The starting design was an antibody Fv modelled against an HU family DNA-binding protein from Sphingomonadales. It sat on a helix near the target's N-terminus and the loop that follows, with the light chain making most of the contacts. Every structure here was computed, and every verdict on binding comes from a prediction about the interface, not a measurement.

Target sequence: MNKNDLISAVADASGLSKADATKAVEAVFDSVSAALAKGDEVRLVGFGTFSVAKRKASTGRNPRTGEPMSIKASAQPKFKAGKGLKDAVN

Starting design: VH: EVQLVQSGAEVKKPGSSVKVSCKASGGTSILYPFSWVRQAPGQGLEWMGGILPKLGTINYAQKFQGRVTITADESTSTAYMELSSLRSEDTAVYYCARRDPTNPAKSKGSWGQGTLVTVSS VL: NFMLTQPHSVSESPGKTVTISCTRSSGSIQDHDVYWYQQRPGSAPTTVIYRDDKRPSGVPDRFSGSIDSSSNSASLTISGLKTEDEADYYCQSREGGSRILVFGGGTKLTVL

Predicted starting complex, target first:
């Protein structure tokens, strides 16, 4: 299932036009992205939680050479499935 | 897989009502969009109305507005269509149809077997 | 508030290709998914094309769907015609901004 298939499924289930379902689906993803960019979580009861895991800047070793190197700070988006979603697939 | 099983054929007099049932089986919910479609002898398919359970809305074709009532009972996974003030032109096969947006790849199981309603004096 | 117009009948020989048109009278054909149904005599309809151009499982790949925005129409194409393809075919779409479904008038396919 790709994005267009998801949009079609939403339109079918909701009765929205394909154009309106597109706007709604895109707005959901944009809203999640914007919240995560601000450091907020998106907690969806019965589905799951979107969050950001951050790694601090540090010093490590090059695994090839063994020489010290800088490790950049990074932010990783994460998703943890809730009970409802886990139950749906089992 | 989902199967839609409809109630049996009925013979009705003009001016009466008929209520056709459509039961979804195979461990499925009636929470997906559900439609009633009829076909008079030798004629094409005609949409009568449908229910969008997630939105709690029911829509009817203008031709049937005021004569058709569509309901659903989630506890029994059964949808109903009641058509009142019957006339001979209402003689048709009545189908229930469901569009499962998560499993649209099935070629069968989205239509009930049909219910013949005959309106005669 | 729109109509889907199909030819009343089409015929073609076994092994040949037939195309059944479905023209939308108002609003854009591409704004709502088009479905195609096959109905053999005495049977309930079955889906042969969903979401414009996709085949359900069990439908042969000689069935295909397409959209032509310039003519505001959808088409069902059946190649390698077989006698078992003789049936009535209906297109379906939705009214824009509403939850009302509309069927085409149906096309009787005869395989001679």
């Amino acid at each position: 299932m790709n994005k267009n298939d998801l949009i079609s499924a939403v339109a079918d289930a909701s009765g929205l036009s394909k154009a309106d379902a597109t706007k709604a689906v895109e707005a959901v993803f944009d809203s999640v992205s914007a919240a995560l960019a601000k450091g907020d979580e998106v907690r969806l009861v019965g589905f799951g939680t979107f969050s950001v895991a951050k790694r601090k800047a540090s010093t490590g070793r090059n695994p090839r050479t063994g020489e010290p190197m800088s490790i950049k700070a990074s932010a990783q988006p994460k998703f943890k499935a809730g009970k409802g979603l886990k139950d749906a697939v089992n | 897989e989902v199967q839609l099983v409809q109630s049996g054929a009925e013979v009705k007099k003009p001016g009466s009502s008929v209520k056709v049932s459509c039961k979804a089986s195979g461990g499925t919910s009636i929470l997906y969009p559900f439609s009633w479609v009829r076909q008079a002898p030798g004629q094409g398919l005609e949409w009568m109305g449908g229910i969008l359970p997630k939105l709690g809305t029911i829509n009817y074709a203008q031709k049937f507005q005021g004569r058709v009532t569509i309901t659903a009972d989630e506890s029994t996974s059964t949808a109903y269509m009641e058509l009142s003030s019957l006339r001979s032109e209402d003689t048709a096969v009545y189908y229930c149809a469901r569009r499962d947006p998560t499993n649209p790849a099935k070629s069968k199981g989205s239509w009930g077997q049909g219910t013949l309603v005959t309106v005669s004096s | 508030n729109f109509m889907l117009t199909q030819p009343h009948s089409v015929s073609e020989s076994p092994g040949k290709t037939v195309t059944i048109s479905c023209t939308r009278s108002s609003g854009s054909i591409q704004d709502h998914d088009v479905y195609w149904y096959q109905q053999r005599p005495g049977s309930a309809p079955t889906t042969v094309i969903y979401r414009d151009d996709k085949r359900p499982s069990g439908v042969p790949d000689r069935f295909s769907g397409s959209i032509d925005s310039s003519s505001n129409s959808a088409s069902l194409t059946i190649s390698g015609l077989k006698t078992e393809d003789e049936a009535d075919y209906y297109c379906q779409s939705r009214e824009g901004g509403s939850r009302i479904l509309v069927f085409g008038g149906g096309t009787k396919l005869t395989v001679l």

Binder residues carry H: for the heavy chain or L: for the light, and are numbered sequentially along each chain, not by an antibody scheme. Residues without a prefix belong to the target.

On the helix, Asp12 formed salt bridges with H:Arg99 and L:Arg51. The latter also lay against Ser8, while H:Pro101 rested on Ala9. Along the loop, L:Arg94 hydrogen-bonded to the backbone of Gly15 and Leu16, and L:His32 leaned on Ser17. Just beyond, Lys18 made salt bridges with L:Asp33 and L:Asp52, and a backbone hydrogen bond with L:Asp31. L:Asp33 also hydrogen-bonded to Ser8 and sat close to the like charge of Asp12. Each variant was built on the best design so far, called the template.

The binder bearing L:Asp31→Tyr was predicted to underperform the starting design. The aspartate, in CDR-L1, had bonded backbone to backbone with Lys18, but the tyrosine variant could not be placed on the target with confidence. Such a bond needs no particular side chain, so the bulky ring may have disturbed the loop, though without a reliable structure that is a guess.

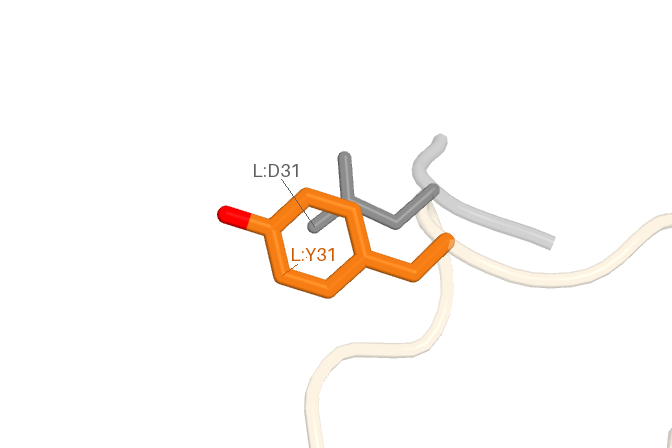
L:Asp31→Tyr, with the old side chain gray and the new one orange; target residues, blue in the close-ups, are too distant to be drawn here. Throughout, dashed lines are the polar contacts of just the one model drawn; the discussion ignores those that don't recur across predictions.

L:Arg51→Thr, applied to the starting design, yielded a binder predicted to be about equivalent. The CDR-L2 arginine had lain along Ser8 and paired with Asp12, whereas the short threonine only grazed Ser8. That salt bridge seemed dispensable, perhaps because Asp12 had another partner in H:Arg99. The swap was not kept.

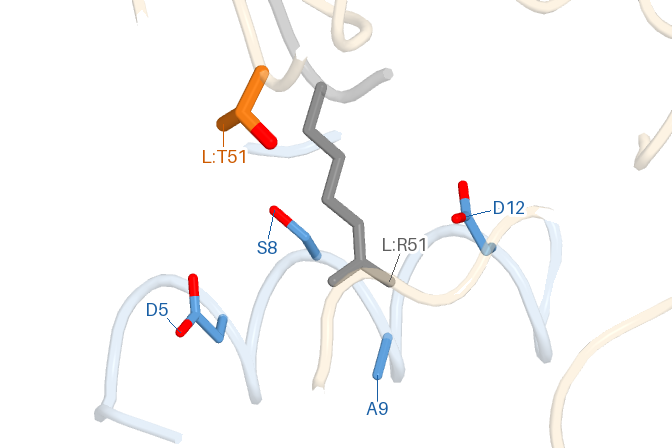
L:Arg51→Thr beside the target's Asp5, Ser8, Ala9 and Asp12.

Per the model, H:Pro101→Leu probably boosted affinity for the target. Proline at this CDR-H3 position had touched only Ala9, while leucine lay against both Ala9 and Asp12. The close approach between the negative charges of L:Asp33 and Asp12 also disappeared. A longer nonpolar side chain plausibly covered more of the helix face, and this variant became the template.

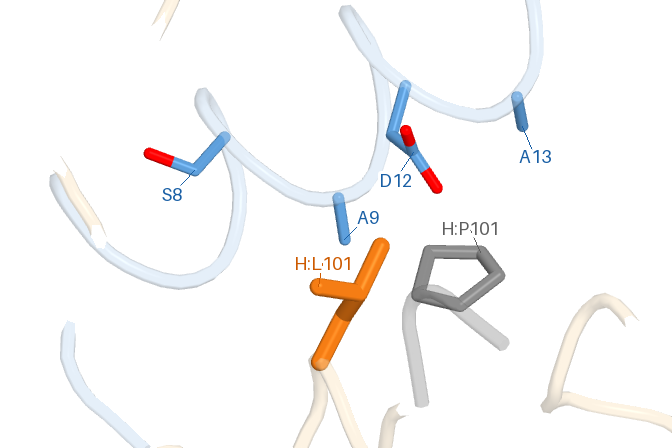
H:Pro101→Leu with the target's Ser8, Ala9, Asp12 and Ala13.

The predicted interface for L:Arg94→Val was likely worse than the template's. From CDR-L3, the arginine had pressed against Gly15 and hydrogen-bonded to the backbone of Ala11, Gly15 and Leu16. With valine, no dependable binding arrangement emerged. Backbone carbonyls are often exposed where a helix ends, and arginine can donate hydrogen bonds to several at once. Valine's side chain has neither the reach nor the donors, which may explain the loss. The arginine stayed.

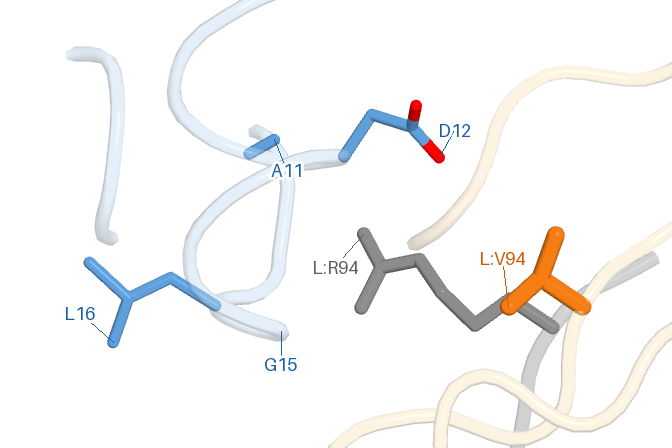
L:Arg94→Val near the target's Ala11, Asp12, Gly15 and Leu16.

With H:Leu101→His, the binder was predicted to grip the target worse. Leucine had covered Ala9 and Asp12, but the model was unsure how the histidine variant sat. Since leucine had also beaten proline, the position seemed to prefer a flexible aliphatic side chain to either a compact ring or a polar one. Leucine remained in the template.

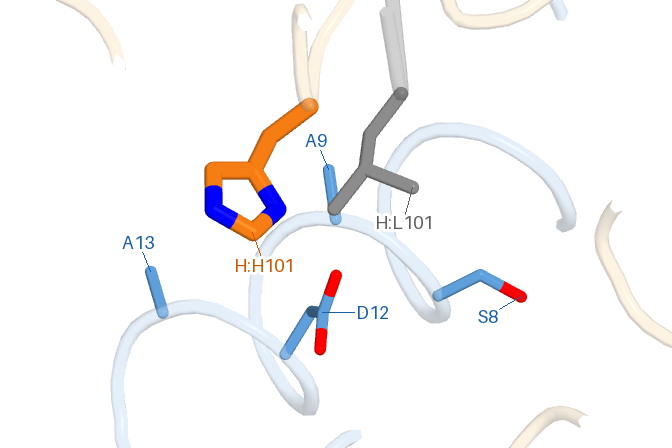
H:Leu101→His alongside the target's Ser8, Ala9, Asp12 and Ala13.

With L:His32→Thr, the binder appeared in the model to bind more tightly. The CDR-L1 histidine had rested on Ser17, while threonine only brushed Leu16, Ser17 and Lys18. The gains lay elsewhere: H:Leu101 reached Ala13 and L:Tyr35 hydrogen-bonded to Asp12, although L:Asp33 again came close to that acidic residue. A smaller side chain may have let the whole Fv settle better against the helix. The swap was carried forward.

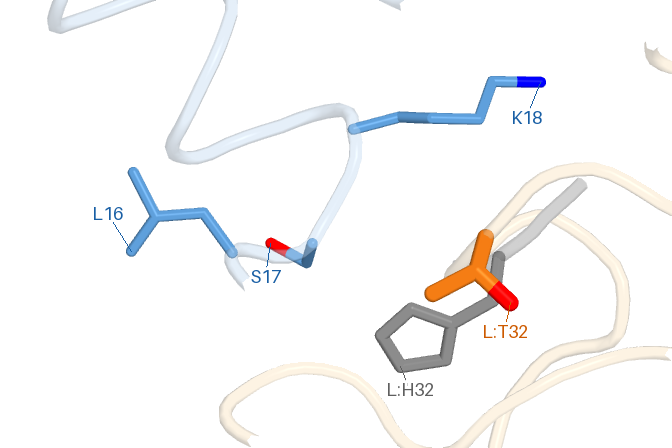
L:His32→Thr next to the target's Leu16, Ser17 and Lys18.

The variant bearing H:Pro33→Ser outperformed the template in the predictions. Neither residue at this CDR-H1 position kept up any contact with the target, and the only change elsewhere was a lost hydrogen bond from L:Arg99 to the Ser14 backbone. The contacts did not explain the gain, though removing a rigid proline might have relaxed the loop. Serine joined the template.

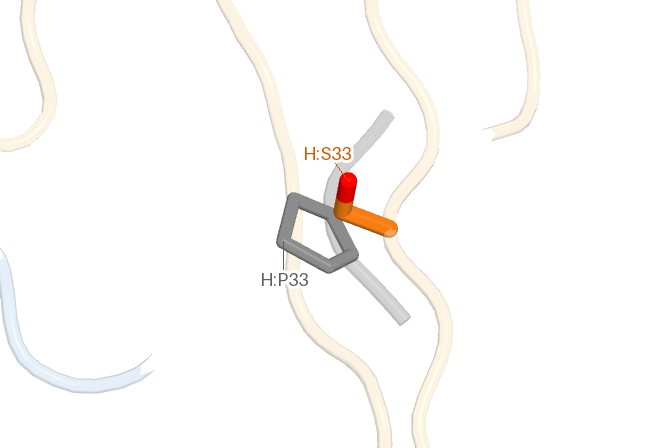
H:Pro33→Ser, with no target residue near enough to be drawn.

L:Asp52→Ala, applied to this template, yielded a binder of about the same predicted strength. The CDR-L2 aspartate had formed a salt bridge with Lys18, and alanine made no lasting contact. Lys18 still had L:Asp33 as a partner, so a second acid may have added little. The template was unchanged.

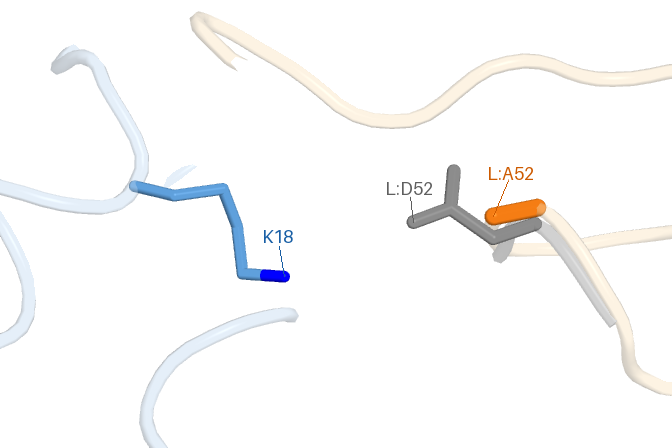
L:Asp52→Ala and the target's Lys18.

According to the model, L:Arg99→His probably did not alter affinity. Both side chains at this CDR-L3 position lay against Ser14 and Gly15, and histidine added a hydrogen bond to the Ser14 backbone. Elsewhere, H:Leu31 met Ala13, while L:Tyr35 lost its bond to Asp12. The gains and losses may have cancelled, and the swap was set aside.

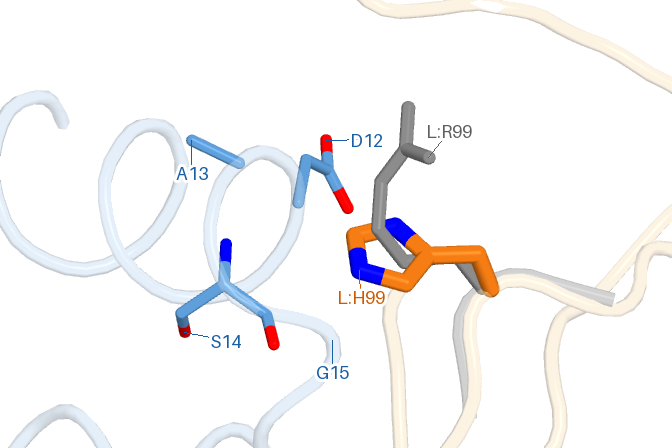
L:Arg99→His with the target's Asp12, Ala13, Ser14 and Gly15.

For L:Asp31→Leu, the computed interface was likely on a par with the template's. Leucine preserved the backbone hydrogen bond with Lys18, although L:Tyr35 let go of Asp12 and L:Arg99 of Ser14. The negative charge therefore seemed unnecessary here. Tyrosine's earlier trouble may have come from its shape, or from the different template in which it was tried. Aspartate was retained.

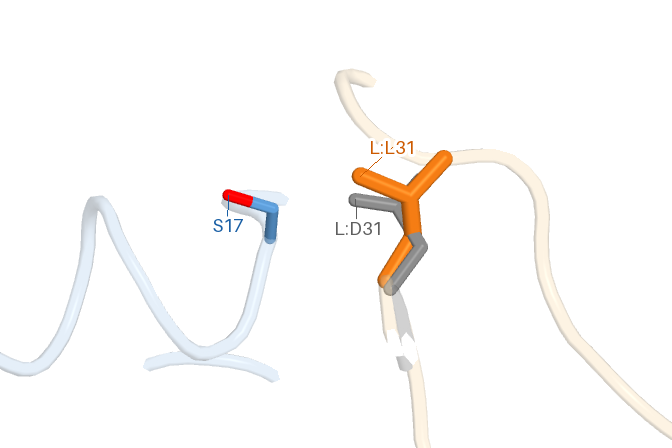
L:Asp31→Leu beside the target's Ser17.

With L:Asp52→Tyr, the binder was expected to grip the target about the same. The salt bridge to Lys18 gave way to a glancing touch, and the bond between L:Tyr35 and Asp12 dropped out. An acid, a small side chain and a large aromatic had now fared alike, suggesting a tolerant position at the edge of the interface. The swap was not adopted.

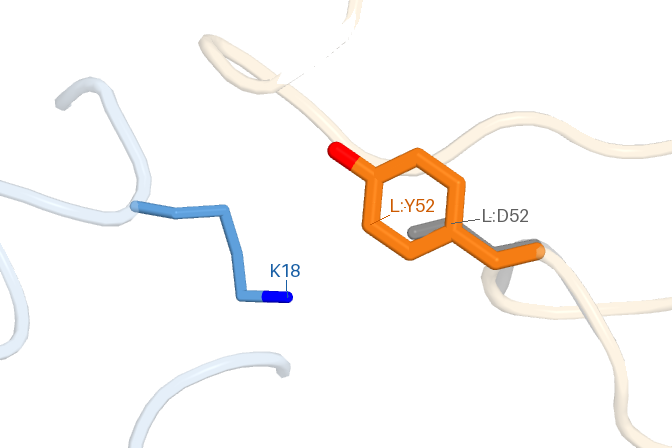
L:Asp52→Tyr near the target's Lys18.

With H:Arg99→Asn, the modelled binder appeared to hold on just as tightly. This CDR-H3 arginine had formed a salt bridge with Asp12 in the starting design, but in the template it scarcely reached that residue. Asparagine made no consistent contact, so there was apparently little left to lose. The template stood.

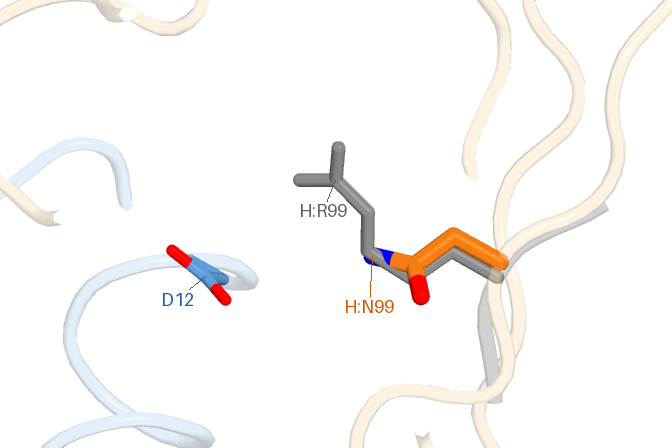
H:Arg99→Asn and the target's Asp12.

The binder bearing L:Lys54→Tyr was predicted to perform like the template. The CDR-L2 lysine had only skimmed Asp5, and tyrosine found no stable partner, though H:Leu31 gained a contact with Ala13. Opposite charges that hardly meet probably contribute little, which would account for the tie. Lysine stayed.

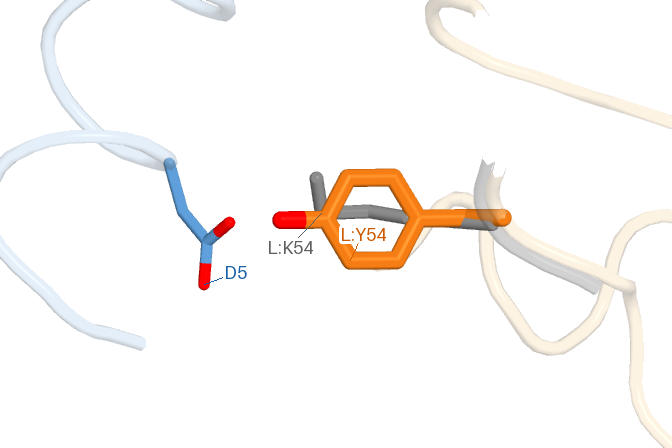
L:Lys54→Tyr with the target's Asp5.

Applied to the template, L:Ser98→Lys yielded an equivalent binder by prediction. Either residue at this CDR-L3 position bonded to Gly15 through its backbone, so the side chain seemed free to vary. Around Asp12, partners were exchanged: H:Arg99 and L:Arg99 gained salt bridges, L:Arg94 lost its own, L:Tyr35 lost its hydrogen bond, and the like charge of L:Asp33 was no longer close. Asp12 could apparently be satisfied in more than one way. The swap was left out.

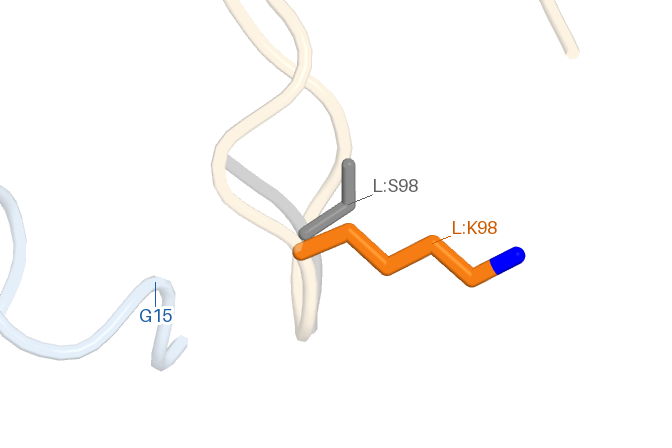
L:Ser98→Lys next to the target's Gly15.

Per the model, L:Gly96→Pro probably left affinity unchanged. The CDR-L3 glycine had made faint contact with Gly15 and Ser17, while proline sat more firmly on Ser17. The bond from L:Tyr35 to Asp12 was lost, possibly offsetting the added packing. Glycine was kept.

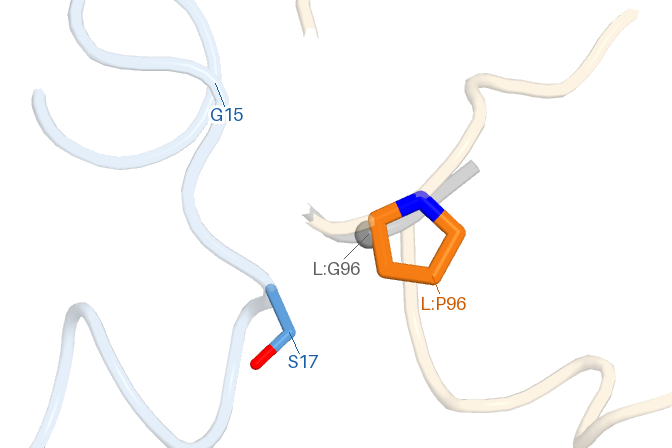
L:Gly96→Pro beside the target's Gly15 and Ser17.

The best design overall carried H:Pro33→Ser/H:Pro101→Leu/L:His32→Thr. It was predicted to bind far better than the starting design, with moderate confidence in the modelled interface.

Final design: VH: EVQLVQSGAEVKKPGSSVKVSCKASGGTSILYSFSWVRQAPGQGLEWMGGILPKLGTINYAQKFQGRVTITADESTSTAYMELSSLRSEDTAVYYCARRDLTNPAKSKGSWGQGTLVTVSS VL: NFMLTQPHSVSESPGKTVTISCTRSSGSIQDTDVYWYQQRPGSAPTTVIYRDDKRPSGVPDRFSGSIDSSSNSASLTISGLKTEDEADYYCQSREGGSRILVFGGGTKLTVL

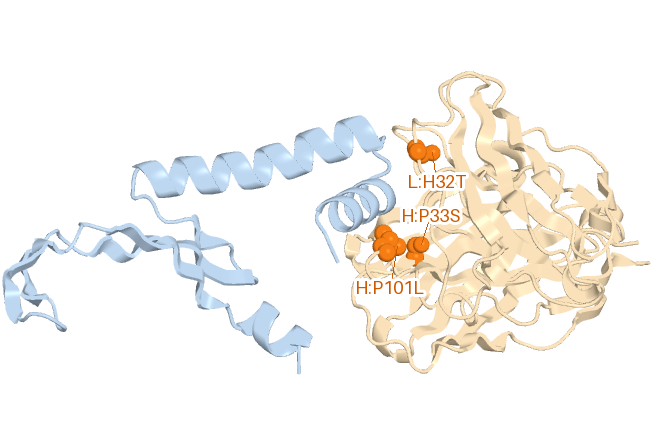
The whole final complex, with the target pale blue, the binder pale orange and the side chains that differ from the start as orange spheres.

Taken together, the predictions favored a binder that covered the target's helix with nonpolar side chains and met the following loop with hydrogen bonds to its backbone. Leucine was the best residue tried at H:101, where it finally lay against Asp12 and Ala13, with H:Leu52 and H:Leu55 also on Ala13 and H:Thr102 on Met1. Arginine was favored at L:94, reaching the backbone of Ala11, Gly15 and Leu16 and pairing with Asp12, while the backbones of L:Gly97 and L:Ser98 held Gly15. The model also preferred threonine to the larger histidine at L:32 and, for unclear reasons, serine to proline at H:33. L:Asp33 linked Ser8 and Lys18 in both the starting and final designs, but no variant tested it.

The salt bridges from L:Arg51 and L:Asp52 could each be given up without a predicted cost, and H:99, L:54, L:96, L:98 and L:99 tolerated the swaps tried. What the predictions advised against was a short nonpolar side chain such as valine at L:94, histidine's polar ring at H:101, and tyrosine at L:31, where aspartate and leucine served about equally well.